# Substitutions in a nanobody against a Rothia YlxR family protein

The target was a YlxR family protein from Rothia, possibly a single domain of it.

Target sequence: MRTCVGCRATEPAQVLTRVALQTVEGSTPAAVFDEQRTLGGRGAWIHPGKDCLDKALKKGAFNRAFRTRVTTDQLVIKT

The binder was a nanobody (VHH), with this starting sequence: QLQLVESGGGLVQAGGSLRLSCTASGRASRMGWFRQGPGKEREFVALIIWSDGSTYYADSVKGRFTISRDNAKNTLYLQMNSLKSEDTAVYYCAAFNPGPGGYMTEEYWGKGTRVTVSS

Co-folded model of the target and the binder:
Amino acid sequence: MRTCVGCRATEPAQVLTRVALQTVEGSTPAAVFDEQRTLGGRGAWIHPGKDCLDKALKKGAFNRAFRTRVTTDQLVIKT
Amino acid sequence: QLQLVESGGGLVQAGGSLRLSCTASGRASRMGWFRQGPGKEREFVALIIWSDGSTYYADSVKGRFTISRDNAKNTLYLQMNSLKSEDTAVYYCAAFNPGPGGYMTEEYWGKGTRVTVSS
């Protein structure tokens, strides 16, 4: 069971999408979707879709989940 | 582009049943149902993982709703039994795929179908 960082509902992890950090030396870490679950480290979990992503972005949920400042410009949902 | 068309909504008395259908123009990695009740935010209802057929449900619908699929017709179903007034909502079919490289995501939504449960 994981908690969605957008709406705070608790779901089986298979319902949620993993977000992880991708780091480049000397740069602020970037939060990215990790659909294949290949990235290590701390994960944040979120319902698929724009509704919960928008909530999480508005309230700075990824900075809180990763306990550091992260960029979110790579969290892109294509429609 | 994936197109999703829902049908099967309507007016039903509490305790009754409805079956929703969603016809998709192709396949997706995860497909499911979300709903938005009056004055509420859209919430998760049920999901199926296409590759292995695993199903998942929101706690509020477990034991009452069943998600299923017909692979030949690219059709997703939601059987809703023992309906309650709090199930009144617009129900949306949704599909989700990994984006390029697995670091993006794609989402597709139907227009929704209205379900009204009267007491």
């Amino acid at each position: 069971m994981r908690t969605c960082v957008g709406c705070r509902a608790t779901e089986p992890a298979q319902v949620l999408t993993r977000v992880a950090l991708q780091t480049v030396e000397g740069s602020t870490p970037a939060a990215v979707f990790d659909e294949q679950r290949t990235l290590g480290g701390r994960g944040a979990w979120i319902h698929p879709g724009k509704d919960c992503l928008d909530k999480a972005l508005k309230k700075g949920a990824f900075n809180r989940a990763f306990r550091t400042r992260v960029t979110t410009d790579q969290l892109v949902i294509k429609t | 582009q994936l197109q999703l068309v829902e049908s099967g909504g309507g007016l039903v008395q509490a305790g009754g049943s409805l079956r929703l259908s969603c016809t998709a123009s192709g396949r997706a990695s995860r497909m499911g149902w979300f709903r938005q009740g009056p004055g509420k935010e859209r919430e998760f209802v049920a999901l199926i993982i296409w590759s292995d057929g695993s199903t998942y449900y929101a706690d509020s619908v477990k034991g009452r709703f069943t998600i299923s699929r017909d692979n030949a017709k690219n059709t997703l179903y939601l059987q809703m039994n023992s309906l309650k007034s709090e199930d009144t909502a617009v129900y949306y079919c949704a599909a989700f795929n990994p984006g390029p490289g697995g670091y993006m995501t794609e989402e597709y939504w139907g227009k929704g179908t209205r379900v009204t449960v009267s007491s």

Residues are numbered sequentially along each chain, not by an antibody scheme. The site on the target spanned helices, strands and loops, mixing nonpolar residues such as Val15, Phe33, Pro48 and Ile77 with charged ones such as Glu35, Asp51, Lys55 and Lys78. The nanobody met it through its third binding loop, its framework and a residue near its first loop.

Every effect on binding described here came from computed structures and a calculated assessment of their interfaces, not from experiment. Each round made one substitution in the template, meaning the best design up to that point.

## Round 1: Ile49→Arg

The substitution Ile49→Arg made the nanobody far less likely to bind, by the model. Isoleucine had only grazed target Gln14, and with arginine no reliable complex was predicted. So slight a contact did not explain so large a loss. The starting design remained the template.

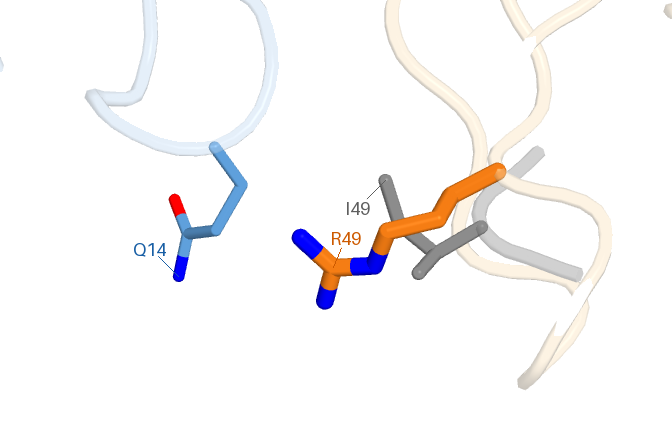
Ile49→Arg beside target Gln14, with the old side chain in gray, the new one in orange and the target residue in blue. Dashes in these pictures mark polar contacts in a single prediction; some don't hold up in repeat predictions, and the text doesn't count them.

## Round 2: Thr105→Leu

With Thr105→Leu, the model judged binding more likely. Threonine had rested against target Phe33 and Glu35, its backbone hydrogen-bonded to that of Lys78. Leucine kept these contacts, reached target Pro48 and Ile77, and added a backbone hydrogen bond to Val76. The longer nonpolar side chain probably filled this hydrophobic patch better. Leu105 was carried forward.

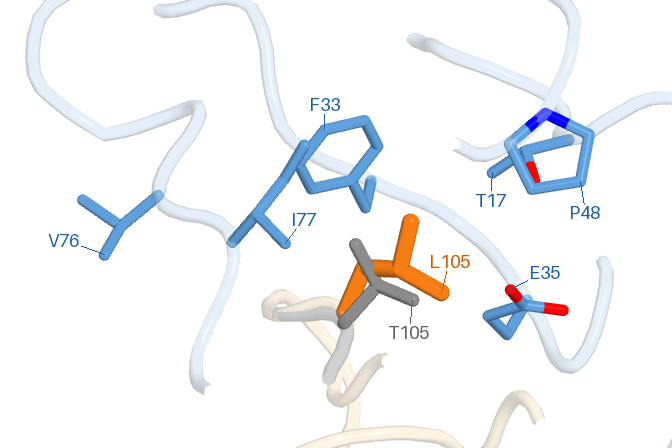
Thr105→Leu among target Thr17, Phe33, Glu35, Pro48, Val76 and Ile77.

## Round 3: Leu105→Ile

Leu105→Ile left the predicted likelihood of binding about the same. Isoleucine retained target Phe33, Glu35 and the backbone hydrogen bonds but fell short of Pro48 and Ile77. This suggested that hydrophobic character mattered more than those particular contacts. The template kept leucine.

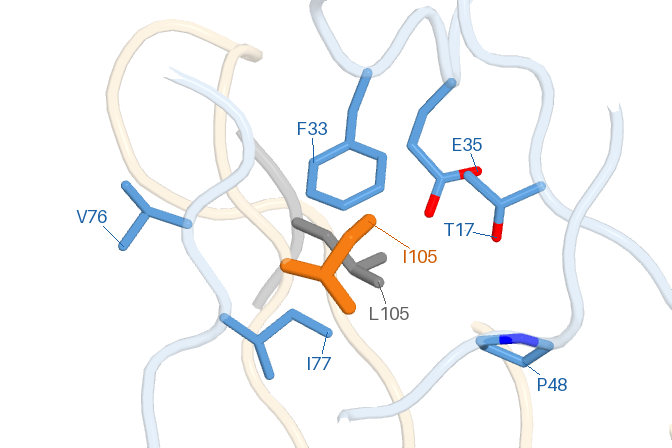
Leu105→Ile with target Phe33, Glu35, Pro48 and Ile77.

## Round 4: Tyr56→Leu

After Tyr56→Leu, the design was much less likely to bind, according to the model. Tyrosine had lain across target Pro12, Gln14 and Val15, whereas the leucine variant could not be placed with confidence. A broad aromatic ring may have covered this surface in a way that a smaller, branched side chain could not. Tyr56 stayed.

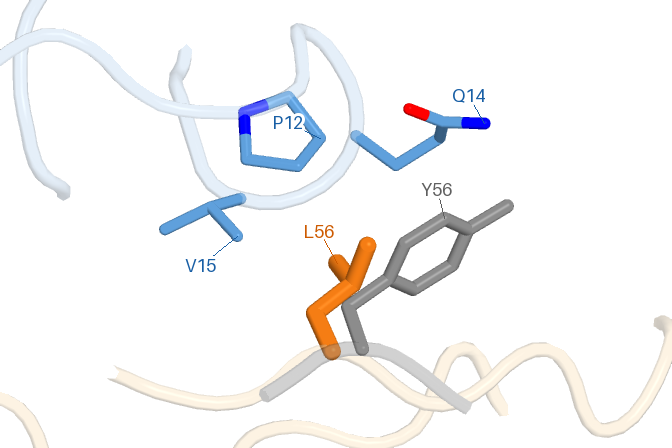
Tyr56→Leu next to target Pro12, Gln14 and Val15.

## Round 5: Arg30→His

Arg30→His lowered the modelled likelihood of binding. Arginine had hydrogen-bonded to target Thr17 and the backbone of Gln14, Val15 and Leu16, and formed a salt bridge with Glu35. Histidine merely brushed target Gln14 and Glu35. Shorter and mostly uncharged, it presumably could not span the same polar network, and it was not kept.

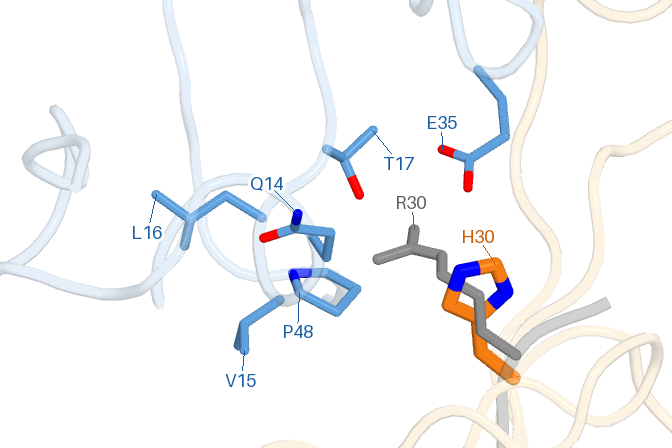
Arg30→His with target Gln14, Val15, Leu16, Thr17 and Glu35.

## Round 6: Tyr103→Lys

The model found the Tyr103→Lys variant about as likely to bind as the template. Tyrosine's contacts with target Val32 and Leu39 gave way to faint ones between lysine and target Phe33 and Gln74. The ring's packing therefore seemed to contribute little, although Tyr103 remained in the template.

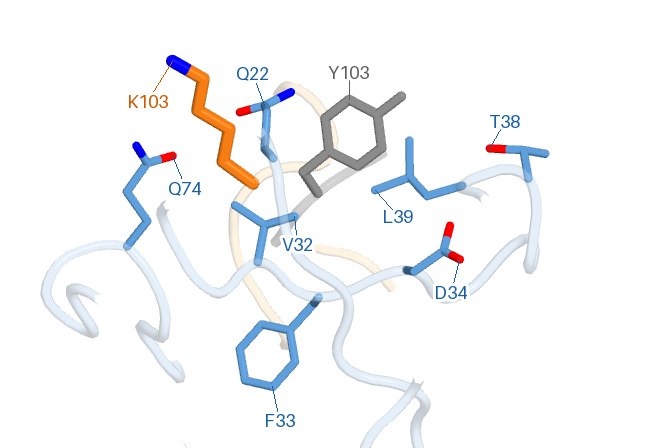
Tyr103→Lys near target Val32, Phe33, Leu39 and Gln74.

## Round 7: Glu107→Trp

Binding became less likely in the model with Glu107→Trp. Tryptophan preserved contact with target Gly49 and Ile77 and the backbone bond to Lys78, and also reached Pro48. However, glutamate's hydrogen bond to the target Gly49 backbone disappeared, as did that from binder Arg30 to target Val15. The bulky ring may have shifted the fit, and Glu107 was retained.

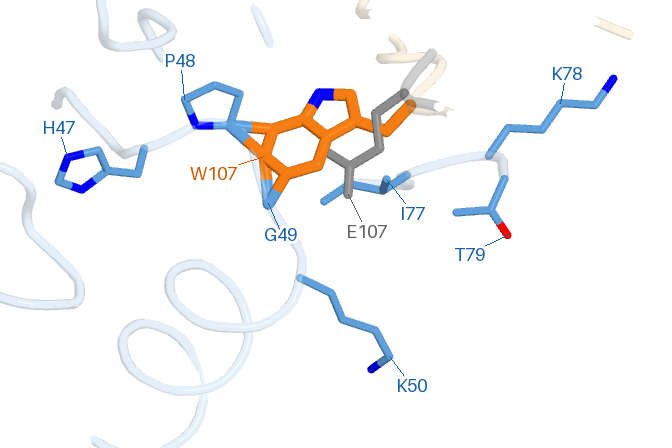
Glu107→Trp among target Pro48, Gly49, Lys50, Ile77 and Lys78.

## Round 8: Arg30→Ile

Arg30→Ile left the nanobody far less likely to bind, by the model. No dependable arrangement of the complex emerged, so new contacts could not be read. Isoleucine's side chain has neither a charge nor hydrogen-bond donors, making the loss of arginine's bonds to the target backbone, Thr17 and Glu35 a plausible cause. The template was unchanged.

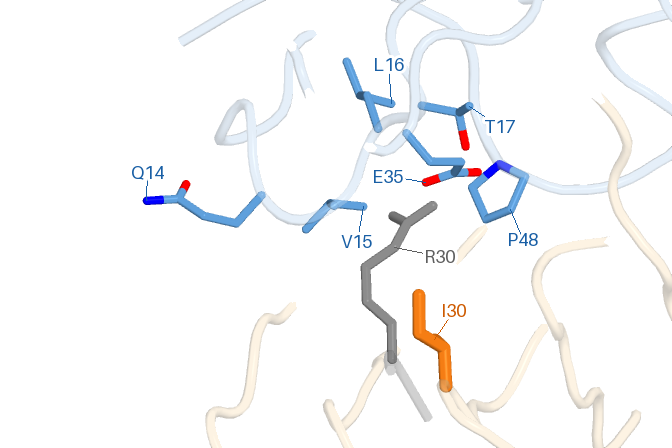
Arg30→Ile beside target Gln14, Val15, Leu16, Thr17 and Glu35.

## Round 9: Leu105→Tyr

The Leu105→Tyr variant was predicted to be less likely to bind. Tyrosine held leucine's contacts except that with target Glu35, while binder Arg30 and Glu107 lost hydrogen bonds to target Gln14 and Gly49, respectively. Those same bonds had vanished harmlessly in round 6, so the ring's size or polar tip was the likelier problem. Leucine stayed.

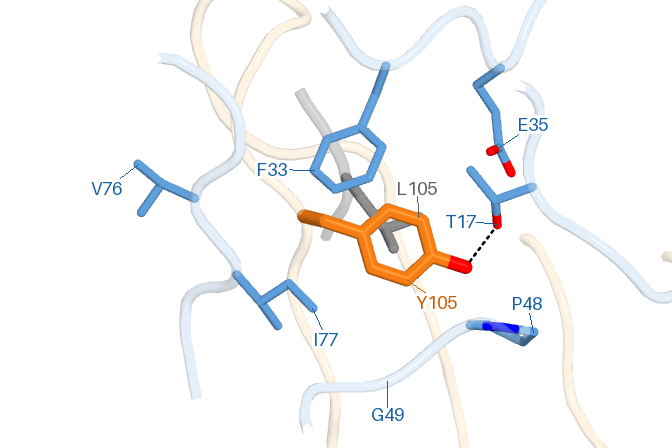
Leu105→Tyr with target Phe33, Glu35, Pro48, Gly49 and Ile77.

## Round 10: Glu107→Leu

Glu107→Leu made no clear difference to the computed likelihood of binding. Leucine exchanged contacts with target Gly49 and Ile77 for one with Pro48 and kept the backbone bond to Lys78. Nearby, binder Glu106 gained a salt bridge to target Lys78, perhaps offsetting the losses. A charge at 107 appeared dispensable here, but the substitution was not adopted.

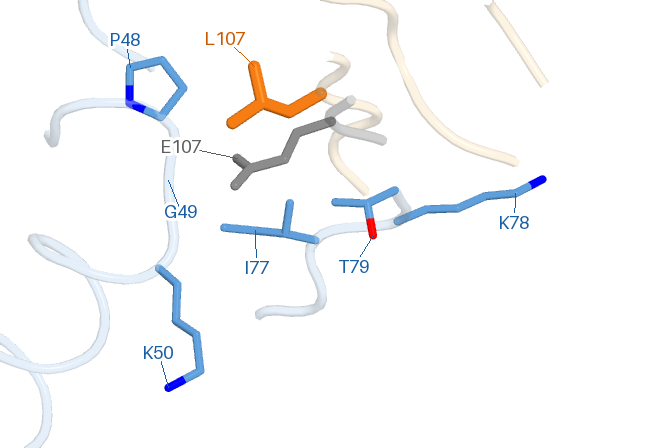
Glu107→Leu near target Pro48, Gly49, Ile77 and Lys78.

## Round 11: Met104→Glu

Met104→Glu made the design more likely to bind, by the model. Like methionine, glutamate lay against target Val76, but it also formed a salt bridge with Lys78. Pairing opposite charges probably accounted for the gain, even though binder Glu106 loosened its contact with that lysine. Glu104 joined Leu105 in the template.

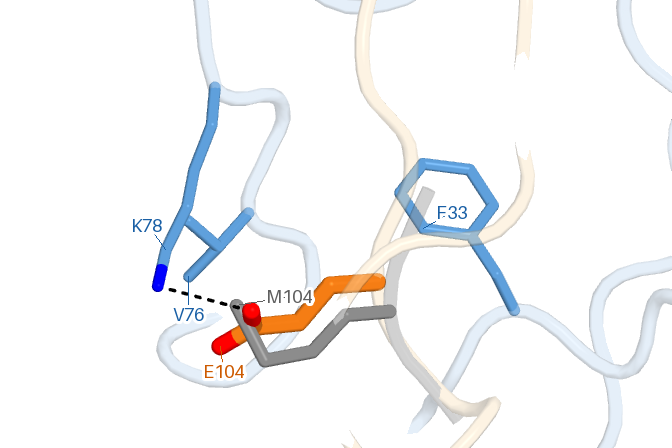
Met104→Glu with target Phe33, Val76 and Lys78.

## Round 12: Ile49→Arg

On the updated template, Ile49→Arg reduced the predicted chance of binding. This time a complex could be modelled, in which arginine, like isoleucine, only skimmed target Gln14, and binder Leu105 lost contact with target Pro48. The large charged side chain gained no partner and may have disturbed the fit indirectly. Ile49 was kept.

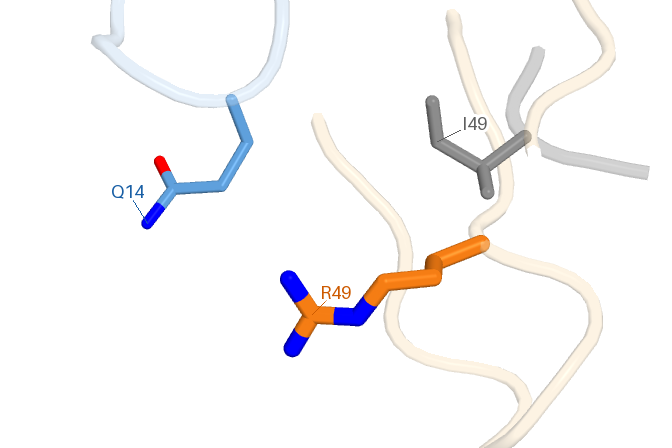
Ile49→Arg alongside target Gln14.

## Round 13: Leu105→Glu

By the model, Leu105→Glu made binding far less likely. Glutamate gained a hydrogen bond to target Thr17 but gave up Pro48, Ile77 and the backbone bond to Val76. It also sat close to the negative charge of target Glu35. Repulsion and the cost of burying a charge in a nonpolar patch probably outweighed the new bond, and the variant was dropped.

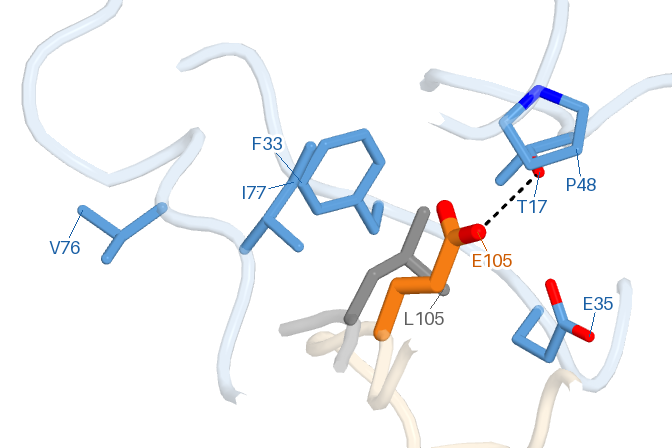
Leu105→Glu among target Thr17, Phe33, Glu35, Pro48 and Ile77.

## Round 14: Leu105→Thr

Restoring the original residue through Leu105→Thr gave a design that the model rated less likely to bind. Threonine touched target Phe33 and Glu35 but missed Thr17, Pro48 and Ile77, which leucine reached in this template. Because the backbone hydrogen bonds survived, leucine's advantage seemed to lie in its side chain. The template kept it.

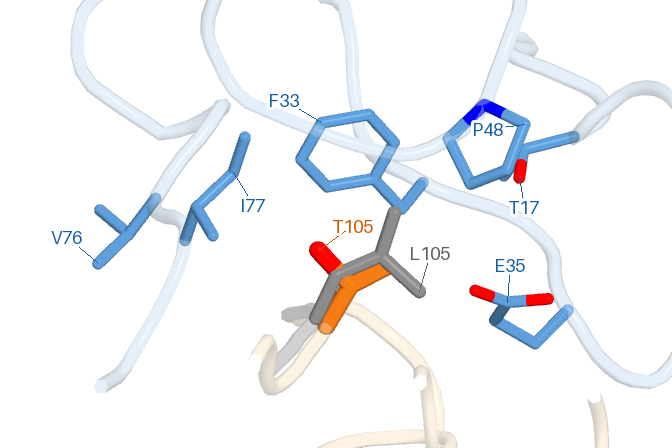
Leu105→Thr beside target Thr17, Phe33, Glu35, Pro48 and Ile77.

## Round 15: Arg30→His

Arg30→His, now in the presence of Glu104, made binding less likely in the model. Arginine's hydrogen bonds, its salt bridge to target Glu35 and its contact with Pro48 were replaced by a glancing touch on Gln14. The agreement with round 5 supported a need for arginine's reach and charge, and Arg30 remained.

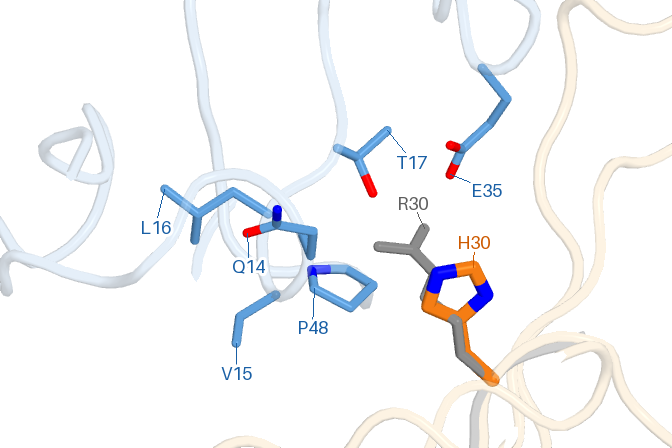
Arg30→His near target Gln14, Thr17, Glu35 and Pro48.

## Round 16: Glu106→Tyr

With Glu106→Tyr, the nanobody was predicted to be more likely to bind. Glutamate had made only marginal contact with target Ile77 and Lys78, whereas tyrosine settled against Lys78. An aromatic ring can lie along a lysine's hydrocarbon stem, which may have complemented the salt bridge from binder Glu104. Binder Gly102 also regained a backbone bond to target Glu35, although contacts with target Val76 and Leu39 lapsed. Tyr106 entered the template.

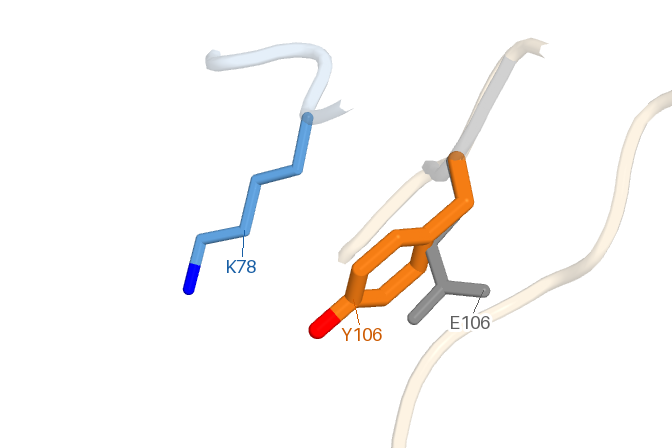
Glu106→Tyr next to target Lys78.

## Round 17: Gly102→Trp

The modelled likelihood of binding held roughly steady after Gly102→Trp. Glycine's backbone hydrogen bond to target Glu35 was lost, and tryptophan leaned on target Gln36 instead. These changes may have cancelled, or neither mattered much. Glycine stayed.

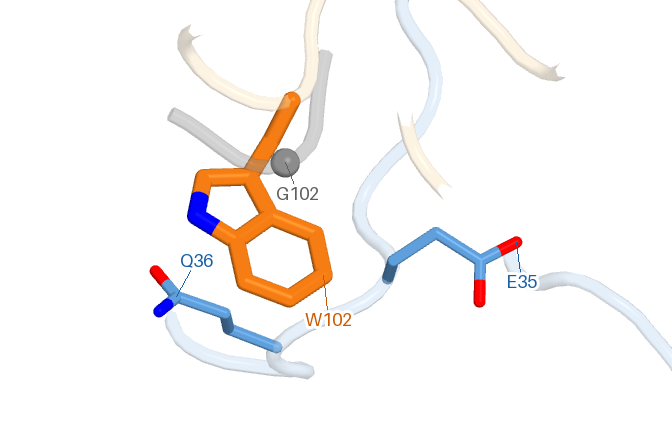
Gly102→Trp with target Glu35 and Gln36.

## Round 18: Glu107→Ile

Glu107→Ile yielded a variant less likely to bind, by the model. Isoleucine kept target Ile77 and the Lys78 backbone bond and added Pro48, but lost Gly49 and Lys50, including a hydrogen bond to the Lys50 backbone. Since leucine had been tolerated, lost polarity was not a full explanation. Isoleucine's branching near the backbone, or the changed template, may have contributed. Glu107 was retained.

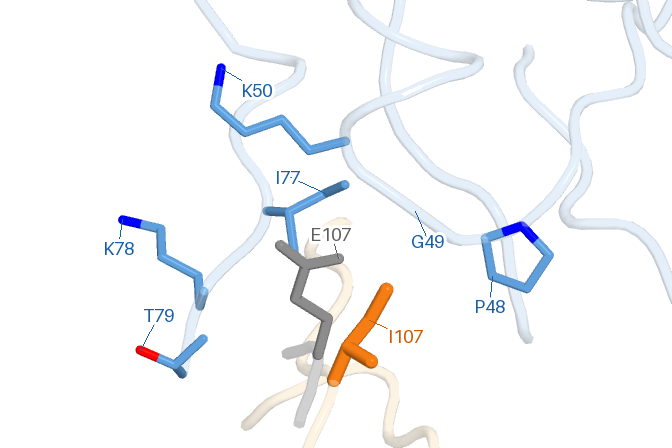
Glu107→Ile among target Pro48, Gly49, Lys50, Ile77 and Lys78.

## Round 19: Gly101→Leu

Gly101→Leu left the design about equally likely to bind in the model. Glycine had scarcely met target Gln36, and leucine found no consistent partner, suggesting that it pointed away from the interface. The substitution was not carried forward.

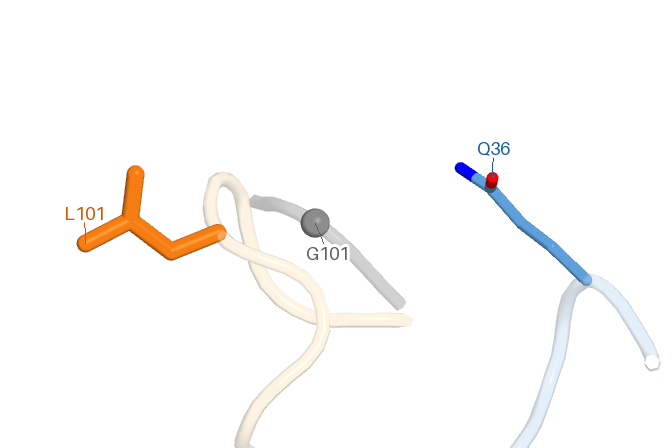
Gly101→Leu near target Gln36.

## The resulting design: Met104→Glu, Thr105→Leu and Glu106→Tyr

The best design was the template from round 16. It had a confidently predicted interface and was, by the model, far more likely to bind than the starting nanobody.

Final sequence: QLQLVESGGGLVQAGGSLRLSCTASGRASRMGWFRQGPGKEREFVALIIWSDGSTYYADSVKGRFTISRDNAKNTLYLQMNSLKSEDTAVYYCAAFNPGPGGYELYEYWGKGTRVTVSS

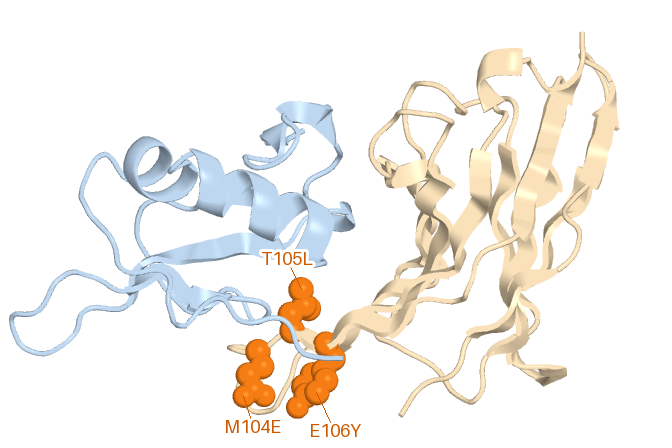
The whole final complex, with the target in pale blue, the binder in pale orange and the substituted Glu104, Leu105 and Tyr106 side chains as orange spheres.

## What the predictions favored against this target

The predictions favored keeping two binder anchors: Arg30, bonded to the target's Val15 and Leu16 backbone, Thr17 and Glu35, and aromatic Tyr56, covering target Pro12, Gln14 and Val15. Binder Glu41, Arg42 and Phe44 also made contacts, but were never varied.

The gains came in the third loop, where the backbone of binder residues 105 and 107 paired with that of target Lys78. Position 105 suited a medium-sized aliphatic side chain, leucine or isoleucine, beside target Phe33. Glutamate at 104 and tyrosine at 106 engaged target Lys78 through charge and packing, respectively. Binder position 107 accepted glutamate or, on an earlier template, leucine, while positions 101 to 103 each tolerated the one substitution tried.

The predictions argued most strongly against isoleucine at binder position 30, leucine at 56, arginine at 49 and glutamate at 105, next to target Glu35. They also disfavored histidine at 30, threonine or tyrosine at 105, and tryptophan or isoleucine at 107.